Interviewer: The target is a transcription regulator: MSTDGTSDLLDLLGEARNREILAATSRETLSAKELSEECDVALSTIYRRVDEMVEHDLLVERTRIESDGSHHSVFDANVDRVGVDVGDGTIEVSLHVREDAAERFSRIWSHIRGT

The starting antibody Fv, numbered sequentially along each chain, is: VH: QVQLVQSGAEVKKPGASVKVSCKASGYTFTRHIIHWVRQAPGQGLEWMGRINPRYGTAKYAPRLQDRVTMTRDTSTSTVYMELSSLRSEDTAVYYCARLGYGPRDENSGKDYWGQGTTVTVSS VL: DVVMTQSPLSLPVTLGQPASISCKSSQSLLAGGHGNALNWFQQRPGQSPRRLIYKASSHDSGVPDRFSGSGSGTDFTLKISRVEAEDVGVYYCMQDLEDPDTFGQGTRLEIK

Computed backbone of the complex, before any changes:
Amino acid sequence: MSTDGTSDLLDLLGEARNREILAATSRETLSAKELSEECDVALSTIYRRVDEMVEHDLLVERTRIESDGSHHSVFDANVDRVGVDVGDGTIEVSLHVREDAAERFSRIWSHIRGT
Amino acid sequence: QVQLVQSGAEVKKPGASVKVSCKASGYTFTRHIIHWVRQAPGQGLEWMGRINPRYGTAKYAPRLQDRVTMTRDTSTSTVYMELSSLRSEDTAVYYCARLGYGPRDENSGKDYWGQGTTVTVSS
Amino acid sequence: DVVMTQSPLSLPVTLGQPASISCKSSQSLLAGGHGNALNWFQQRPGQSPRRLIYKASSHDSGVPDRFSGSGSGTDFTLKISRVEAEDVGVYYCMQDLEDPDTFGQGTRLEIK
């Protein structure tokens, strides 16, 4: 039997709605409201699920600042691969964290310029 | 630019059905939910439901779910709201609206509404 | 359903003076660290509605700074710092946290 951390991660991936959220955020940056609409679930459900998925490194949450100074959270998939190793009486789960250096750099440049 | 253009006014008798159309333009139709909201004369706004144009799936206000059906035609970028078993209390202006907020559009903090469709139910 | 209750239902205001509209929900609209799922709409006479505020305090694009939203949990306020003639209309709060989306009864703002 795997540890609590491994079990929690597999339980999250076992939920169809969590997989839908992960898939949607792998293609584009989305707000919780947009995820609610995409996945056909209440916004309250999305917030609970994205919080769990961020806690377990499946999603990354970022703050988007609009030109009028308003702020809202947006979400991207943090991983591009999940590995599950089964052996000698154990299950181990590994995450391959995706890196978007171009997006990070662009966001840093926008913040510094202040435009 | 984003536009939602609705079908024209309708006069119906009690017990009939009405089908209002809402044609979207200026954006990728399948990427945004369309809500339906109605307003009886002199009354407030009532949320009727929403449709996801990508999948054709809808959610309805429980008070109306027995009588309302929302559909779409992706080839014409049009959503439809059909209300059956009409009563005089269904006399209202019916609106379609795009109410999302997020990065899916260039101006993600902006709503768009149709011009409204007046449906009058009279004997 | 989440019940949204606005007060006052009728709000006469002198031009140039502030206005304040209250909205109370039957359950909390606070989504942990994500803020509150409360929206404000304006409907001018003869026009379609327009959203002013989302997430209790965030402005939609092009909304004048004189409009501000505040509050948390079950109690929310829309304020207009200096009422202008173009502000005449009916104002609605709406929650989008739980299905179905629900509106308040509306507050009619008039210049007097």
């Amino acid at each position: 039997m795997s540890t609590d951390g491994t079990s929690d991660l597999l339980d999250l991936l076992g939920e169809a709605r969590n997989r839908e959220i992960l898939a949607a955020t792998s293609r584009e940056t989305l707000s919780a409201k947009e995820l609610s609409e995409e996945c056909d679930v209440a916004l309250s459900t999305i917030y609970r699920r994205v919080d769990e998925m961020v806690e377990h490194d499946l999603l990354v949450e970022r703050t988007r600042i609009e030109s009028d100074g308003s702020h809202h959270s947006v979400f991207d998939a943090n991983v591009d691969r999940v590995g599950v190793d089964v052996g000698d009486g154990t299950i181990e789960v590994s995450l391959h964290v995706r890196e978007d250096a171009a997006e990070r750099f662009s966001r840093i440049w926008s913040h510094i310029r202040g435009t | 630019q984003v536009q939602l253009v609705q079908s024209g006014a309708e006069v119906k008798k009690p017990g009939a059905s009405v089908k209002v159309s809402c044609k979207a333009s200026g954006y990728t139709f399948t990427r945004h939910i369309i809500h339906w909201v109605r307003q009886a004369p002199g009354q407030g706004l009532e949320w009727m439901g929403r449709i996801n144009p990508r999948y054709g799936t809808a959610k309805y206000a429980p008070r109306l779910q027995d009588r309302v059906t929302m559909t779409r035609d992706t080839s014409t970028s049009t959503v439809y709201m059909e209300l059956s078993s009409l009563r005089s209390e269904d006399t209202a202006v019916y609106y379609c609206a795009r109410l999302g907020y997020g990065p899916r559009d260039e101006n993600s903090g902006k709503d768009y509404w149709g011009q409204g469709t007046t449906v009058t139910v009279s004997s | 359903d989440v019940v949204m209750t606005q007060s006052p239902l009728s709000l006469p205001v002198t031009l140039g003076q502030p206005a304040s509209i209250s909205c109370k929900s039957s359950q909390s609209l606070l989504a942990g660290g994500h803020g509150n799922a409360l929206n404000w709409f304006q409907q001018r006479p003869g026009q379609s509605p327009r959203r002013l505020i989302y997430k209790a305090s965030s402005h939609d694009s092009g909304v004048p700074d004189r409009f501000s939203g505040s509050g948390s949990g079950t109690d929310f306020t829309l304020k207009i710092s200096r009422v202008e003639a173009e502000d005449v209309g009916v104002y609605y709060c709406m929650q989008d946290l739980e299905d179905p989306d629900t509106f308040g009864q509306g507050t009619r703002l008039e210049i007097k």

Designer: All structures and binding outcomes here are predicted, not measured.

Interviewer: VL H34 in CDR-L1 touches target Y47 and hydrogen-bonds to D51, while VL E98 in CDR-L3 bonds to target S44. How do H34M and E98V affect binding?

Designer: Very negatively, by prediction, with no reliable pose. Both replacements remove hydrogen-bonding groups, so either could be responsible.

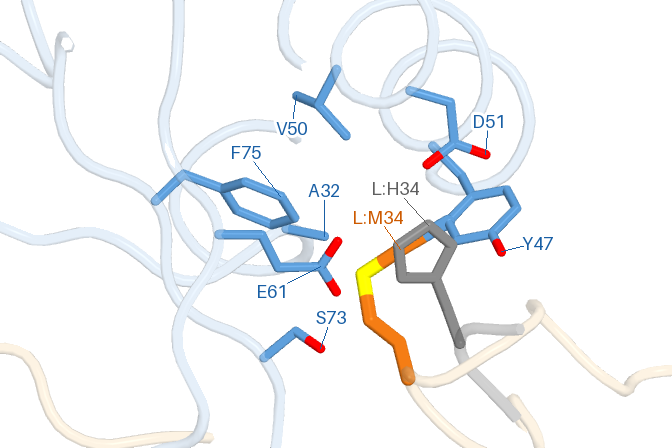
VL H34M near target Y47 and D51, with the old side chain gray, the new one orange and target residues blue. Each close-up shows one of several predicted models, with close polar atoms joined by dashes; only those that persist from model to model count as bonds in the text.

Interviewer: In CDR-H3, VH P103 rests against target T29, R64 and V74, and VH R104 forms salt bridges with target E28 and E38. Should I worry about P103N with R104V?

Designer: Yes, predicted binding is far worse, and the antibody has no convincing placement. Losing proline's rigidity, arginine's charge or both may explain it.

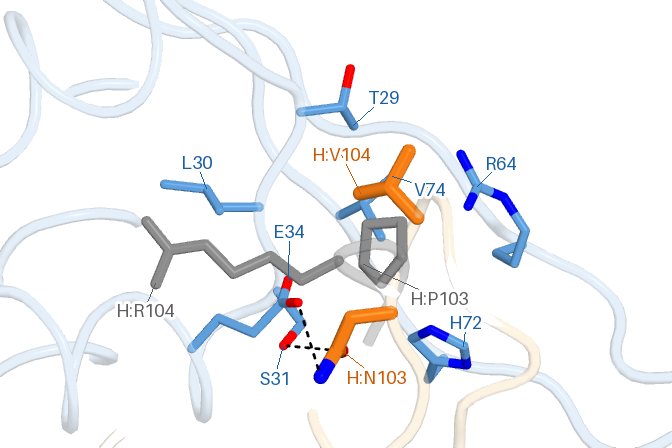
VH P103N and R104V near target T29, E34 and R64.

Interviewer: In CDR-H2, VH R54 pairs with target E38 but lies near positive R27, and VH Y55 hydrogen-bonds to the same glutamate. VL D60 in CDR-L2 has no stable contact. Say we make R54K, Y55K and D60K: gain, loss or no real change?

Designer: A large predicted gain, making this the incumbent, our best design so far. VH K55 bonds to target E38's backbone, while the other new lysines have no lasting partner. Less repulsion from target R27 may contribute.

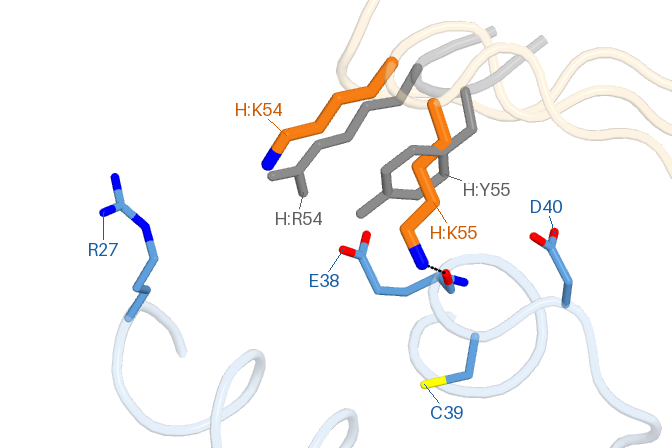
VH R54K and Y55K near target R27, E38 and D40.

Interviewer: VH I33 in CDR-H1 touches target E37, VL A31 in CDR-L1 touches target Y47, and VH G109 in CDR-H3 has no regular partner. What do VH I33A, VH G109I and VL A31L do to binding?

Designer: They improve it in the model, and all carry forward. VH A33 still meets target E37, VH I109 reaches target E66, and VL L31 covers target L43 and Y47. Added packing may help, though no mutation is isolated.

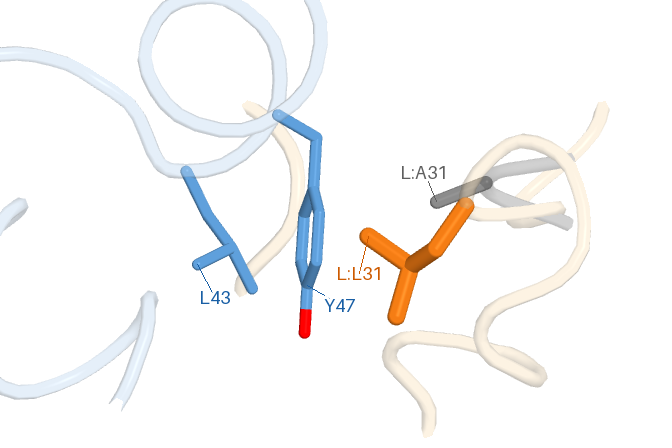
VL A31L beside target L43 and Y47.

Interviewer: In CDR-H3, VH G100 lacks a stable contact and VH S108 hydrogen-bonds to target E66. VL D96 in CDR-L3 forms a salt bridge with target K33. Could G100I, S108F and D96T wreck binding?

Designer: Yes, it is predicted to fall sharply, leaving no trustworthy pose. Crowding in the loop or lost polar pairings are plausible causes.

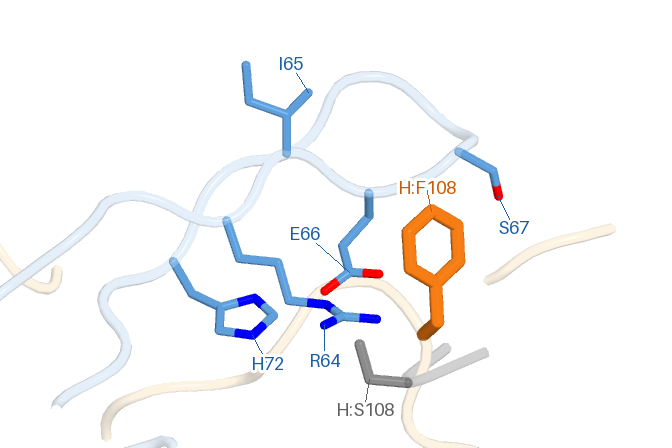
VH S108F, overlaid on the earlier pose, near target R64, E66 and H72.

Interviewer: VH P103 now contacts target T29, L30, R64 and V74. With P103A alone, is it gain, loss or neither?

Designer: A predicted loss. Alanine touches target L30 and S31 and makes a backbone hydrogen bond to R64, but leaves T29 and V74. The proline ring probably fills this patch better.

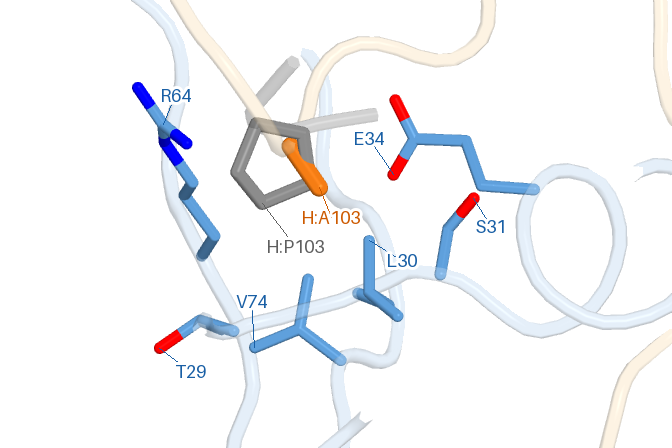
VH P103A among target T29, L30, R64 and V74.

Interviewer: VH Y101 lies against target K33 and H72, its backbone bonding to S31, while neighboring VH G100 has no partner. How does binding respond to G100Y with Y101F?

Designer: Negatively, the prediction says. Neither new ring holds a contact. Phenylalanine could make the same backbone bond, so its loss suggests the loop shifts.

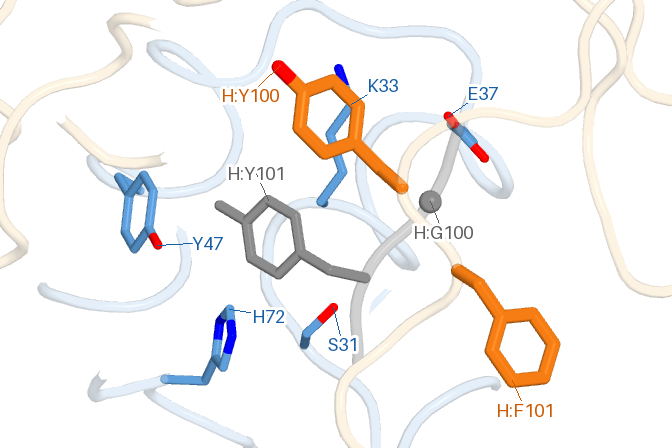
VH G100Y and Y101F near target S31, K33 and H72.

Interviewer: VH P103 and R104 hold the target's V74 patch and glutamates, while VL H59 in CDR-L2 only grazes target D68. Are P103I, R104F and H59S cause for concern?

Designer: Yes, computed binding is far worse, with no dependable pose. I suspect the CDR-H3 pair, since hydrophobic bulk cannot replace salt bridges.

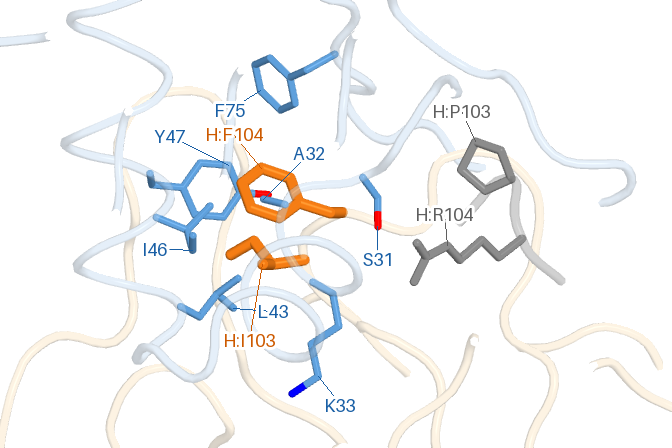
VH P103I and R104F, overlaid on the earlier pose, near target K33, L43 and Y47.

Interviewer: VL K60 has no lasting target contact. Say we revert it with K60D: gain, loss or no change?

Designer: A predicted gain, and a new incumbent. The aspartate has no partner either, but nearby VL S58 bonds to target S70 and VL H59 settles against target D68. The effect seems indirect, and suggests the earlier gain alongside D60K comes from the CDR-H2 mutations.

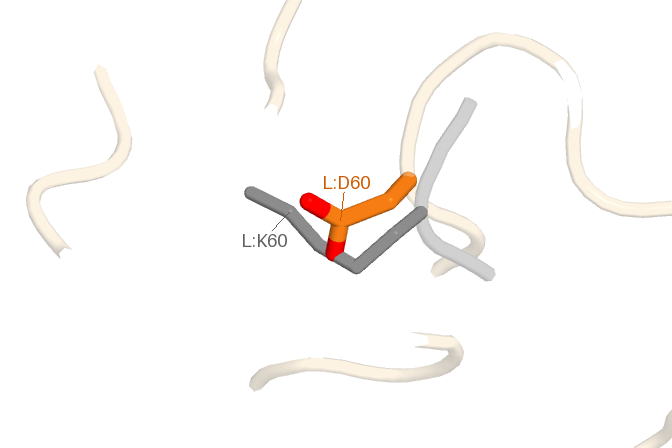
VL K60D, with no target residue close enough to draw.

Interviewer: VH P103 now also touches target S31. VL L31 covers target L43 and Y47, and VL H34 bonds to target D51, E61 and S73. How do P103S, L31A and H34Y affect binding?

Designer: Very negatively, as modelled. Serine trades packing for hydrogen bonds with target T29 and E34, alanine keeps only Y47, and tyrosine touches target A32 and L43 without histidine's bonds. These losses may add up.

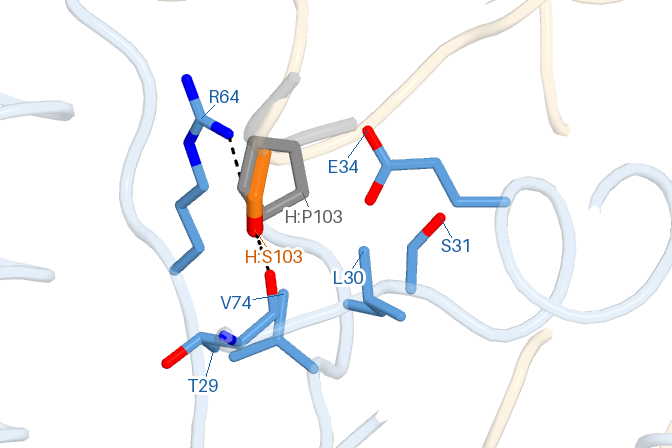
VH P103S near target T29, E34 and V74.

Interviewer: VH R104 bridges target E28 and E38 and lies along L30 and E34. Should R104A worry me?

Designer: Yes, predicted binding drops steeply. Alanine touches only target T29. This single mutation suggests the acidic patch needs arginine's reach and positive charge.

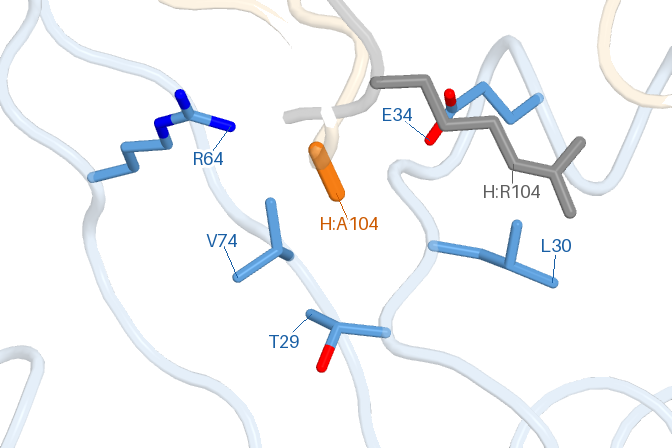
VH R104A near target T29, L30 and E34, with the old binder overlaid on the new pose.

Interviewer: Suppose we make VH P103S alone, removing the ring from target T29, L30, S31, R64 and V74. Gain, loss or neither?

Designer: A predicted loss. Serine makes just a backbone hydrogen bond to target E34. Like alanine, it probably offers less packing and a looser loop.

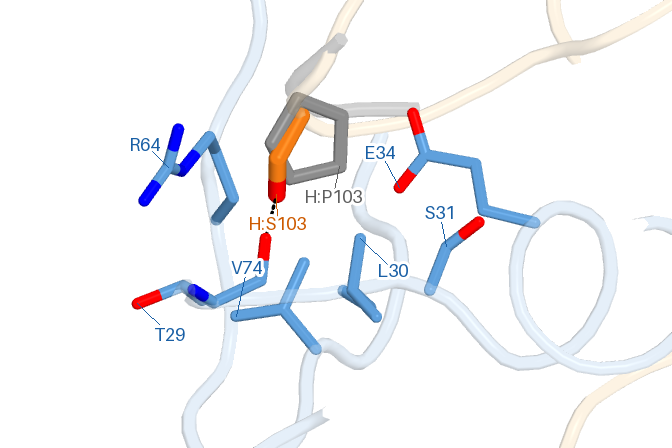
VH P103S among target L30, S31, E34 and R64.

Interviewer: VL H34 touches target Y47 and bonds to D51, E61 and S73, while VL S58 bonds to target S70. How is binding affected by H34Y with S58K?

Designer: It is predicted to weaken. Lysine keeps the bond to target S70 and adds one to H71's backbone. Tyrosine meets target A32, L43 and Y47 without hydrogen bonding. That loss, or lost CDR-L2 contacts with target D68 and H72, may be the cost.

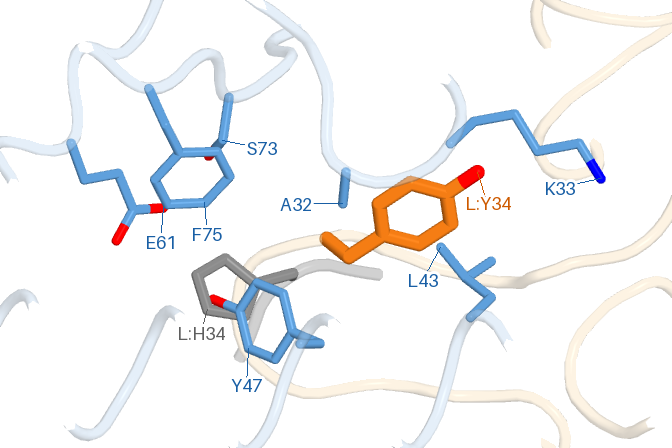
VL H34Y near target A32, L43 and Y47.

Interviewer: VH N107 in CDR-H3 just brushes target R64, and VL L31 contacts target L43 and Y47. Should I worry about N107D with L31A?

Designer: No, predicted binding improves, and both are kept. VH D107 has no stable partner. VL A31 retains target Y47, while VL H34 and L97 regain packing with target D51 and Y47, respectively. Alanine may leave its neighbors room, but the contacts don't settle which mutation helps.

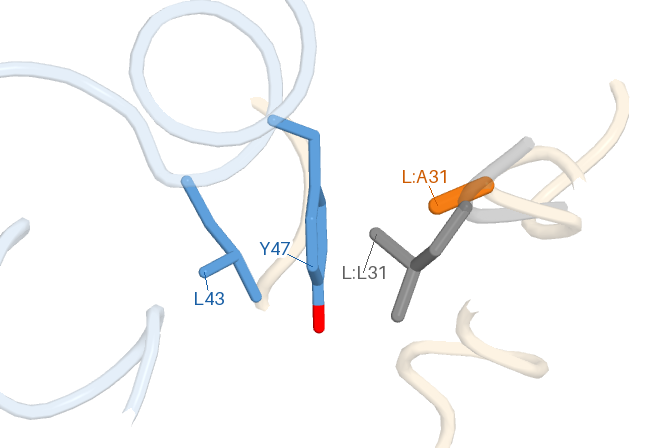
VL L31A beside target L43 and Y47.

Interviewer: Which design is best overall?

Designer: This incumbent, predicted to bind far better than the start. It carries VH I33A, R54K, Y55K, N107D and G109I, with VL back at its starting sequence: VH: QVQLVQSGAEVKKPGASVKVSCKASGYTFTRHAIHWVRQAPGQGLEWMGRINPKKGTAKYAPRLQDRVTMTRDTSTSTVYMELSSLRSEDTAVYYCARLGYGPRDEDSIKDYWGQGTTVTVSS VL: DVVMTQSPLSLPVTLGQPASISCKSSQSLLAGGHGNALNWFQQRPGQSPRRLIYKASSHDSGVPDRFSGSGSGTDFTLKISRVEAEDVGVYYCMQDLEDPDTFGQGTRLEIK

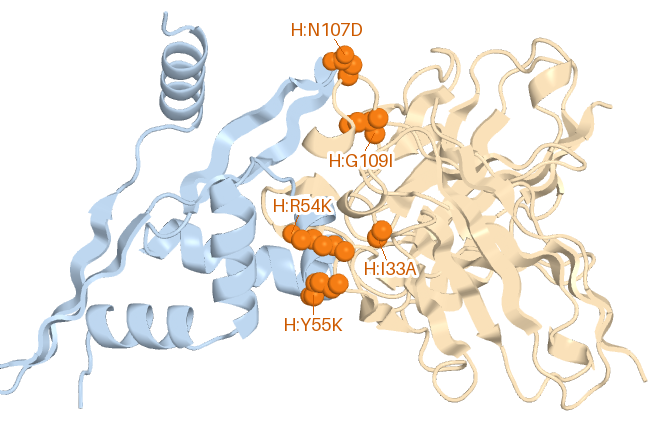
The final complex, with the target pale blue, the binder pale orange and side chains differing from the start as orange spheres.

Interviewer: What does this target want from a binder?

Designer: The predictions favor positive side chains facing its acidic surface: VH R104 at target E28 and E38, supported in the best design by VH K54 at target E38 and VH K55 at target E20 and D40. They also favor proline at VH 103 for packing. With less certainty, since these change only in combinations, they favor keeping VH G100 small, VH Y101 and VL D96 against target K33, and VL H34 hydrogen-bonding to target D51. Avoid shrinking VH P103 or R104, and be wary of replacing polar contacts with hydrophobic bulk.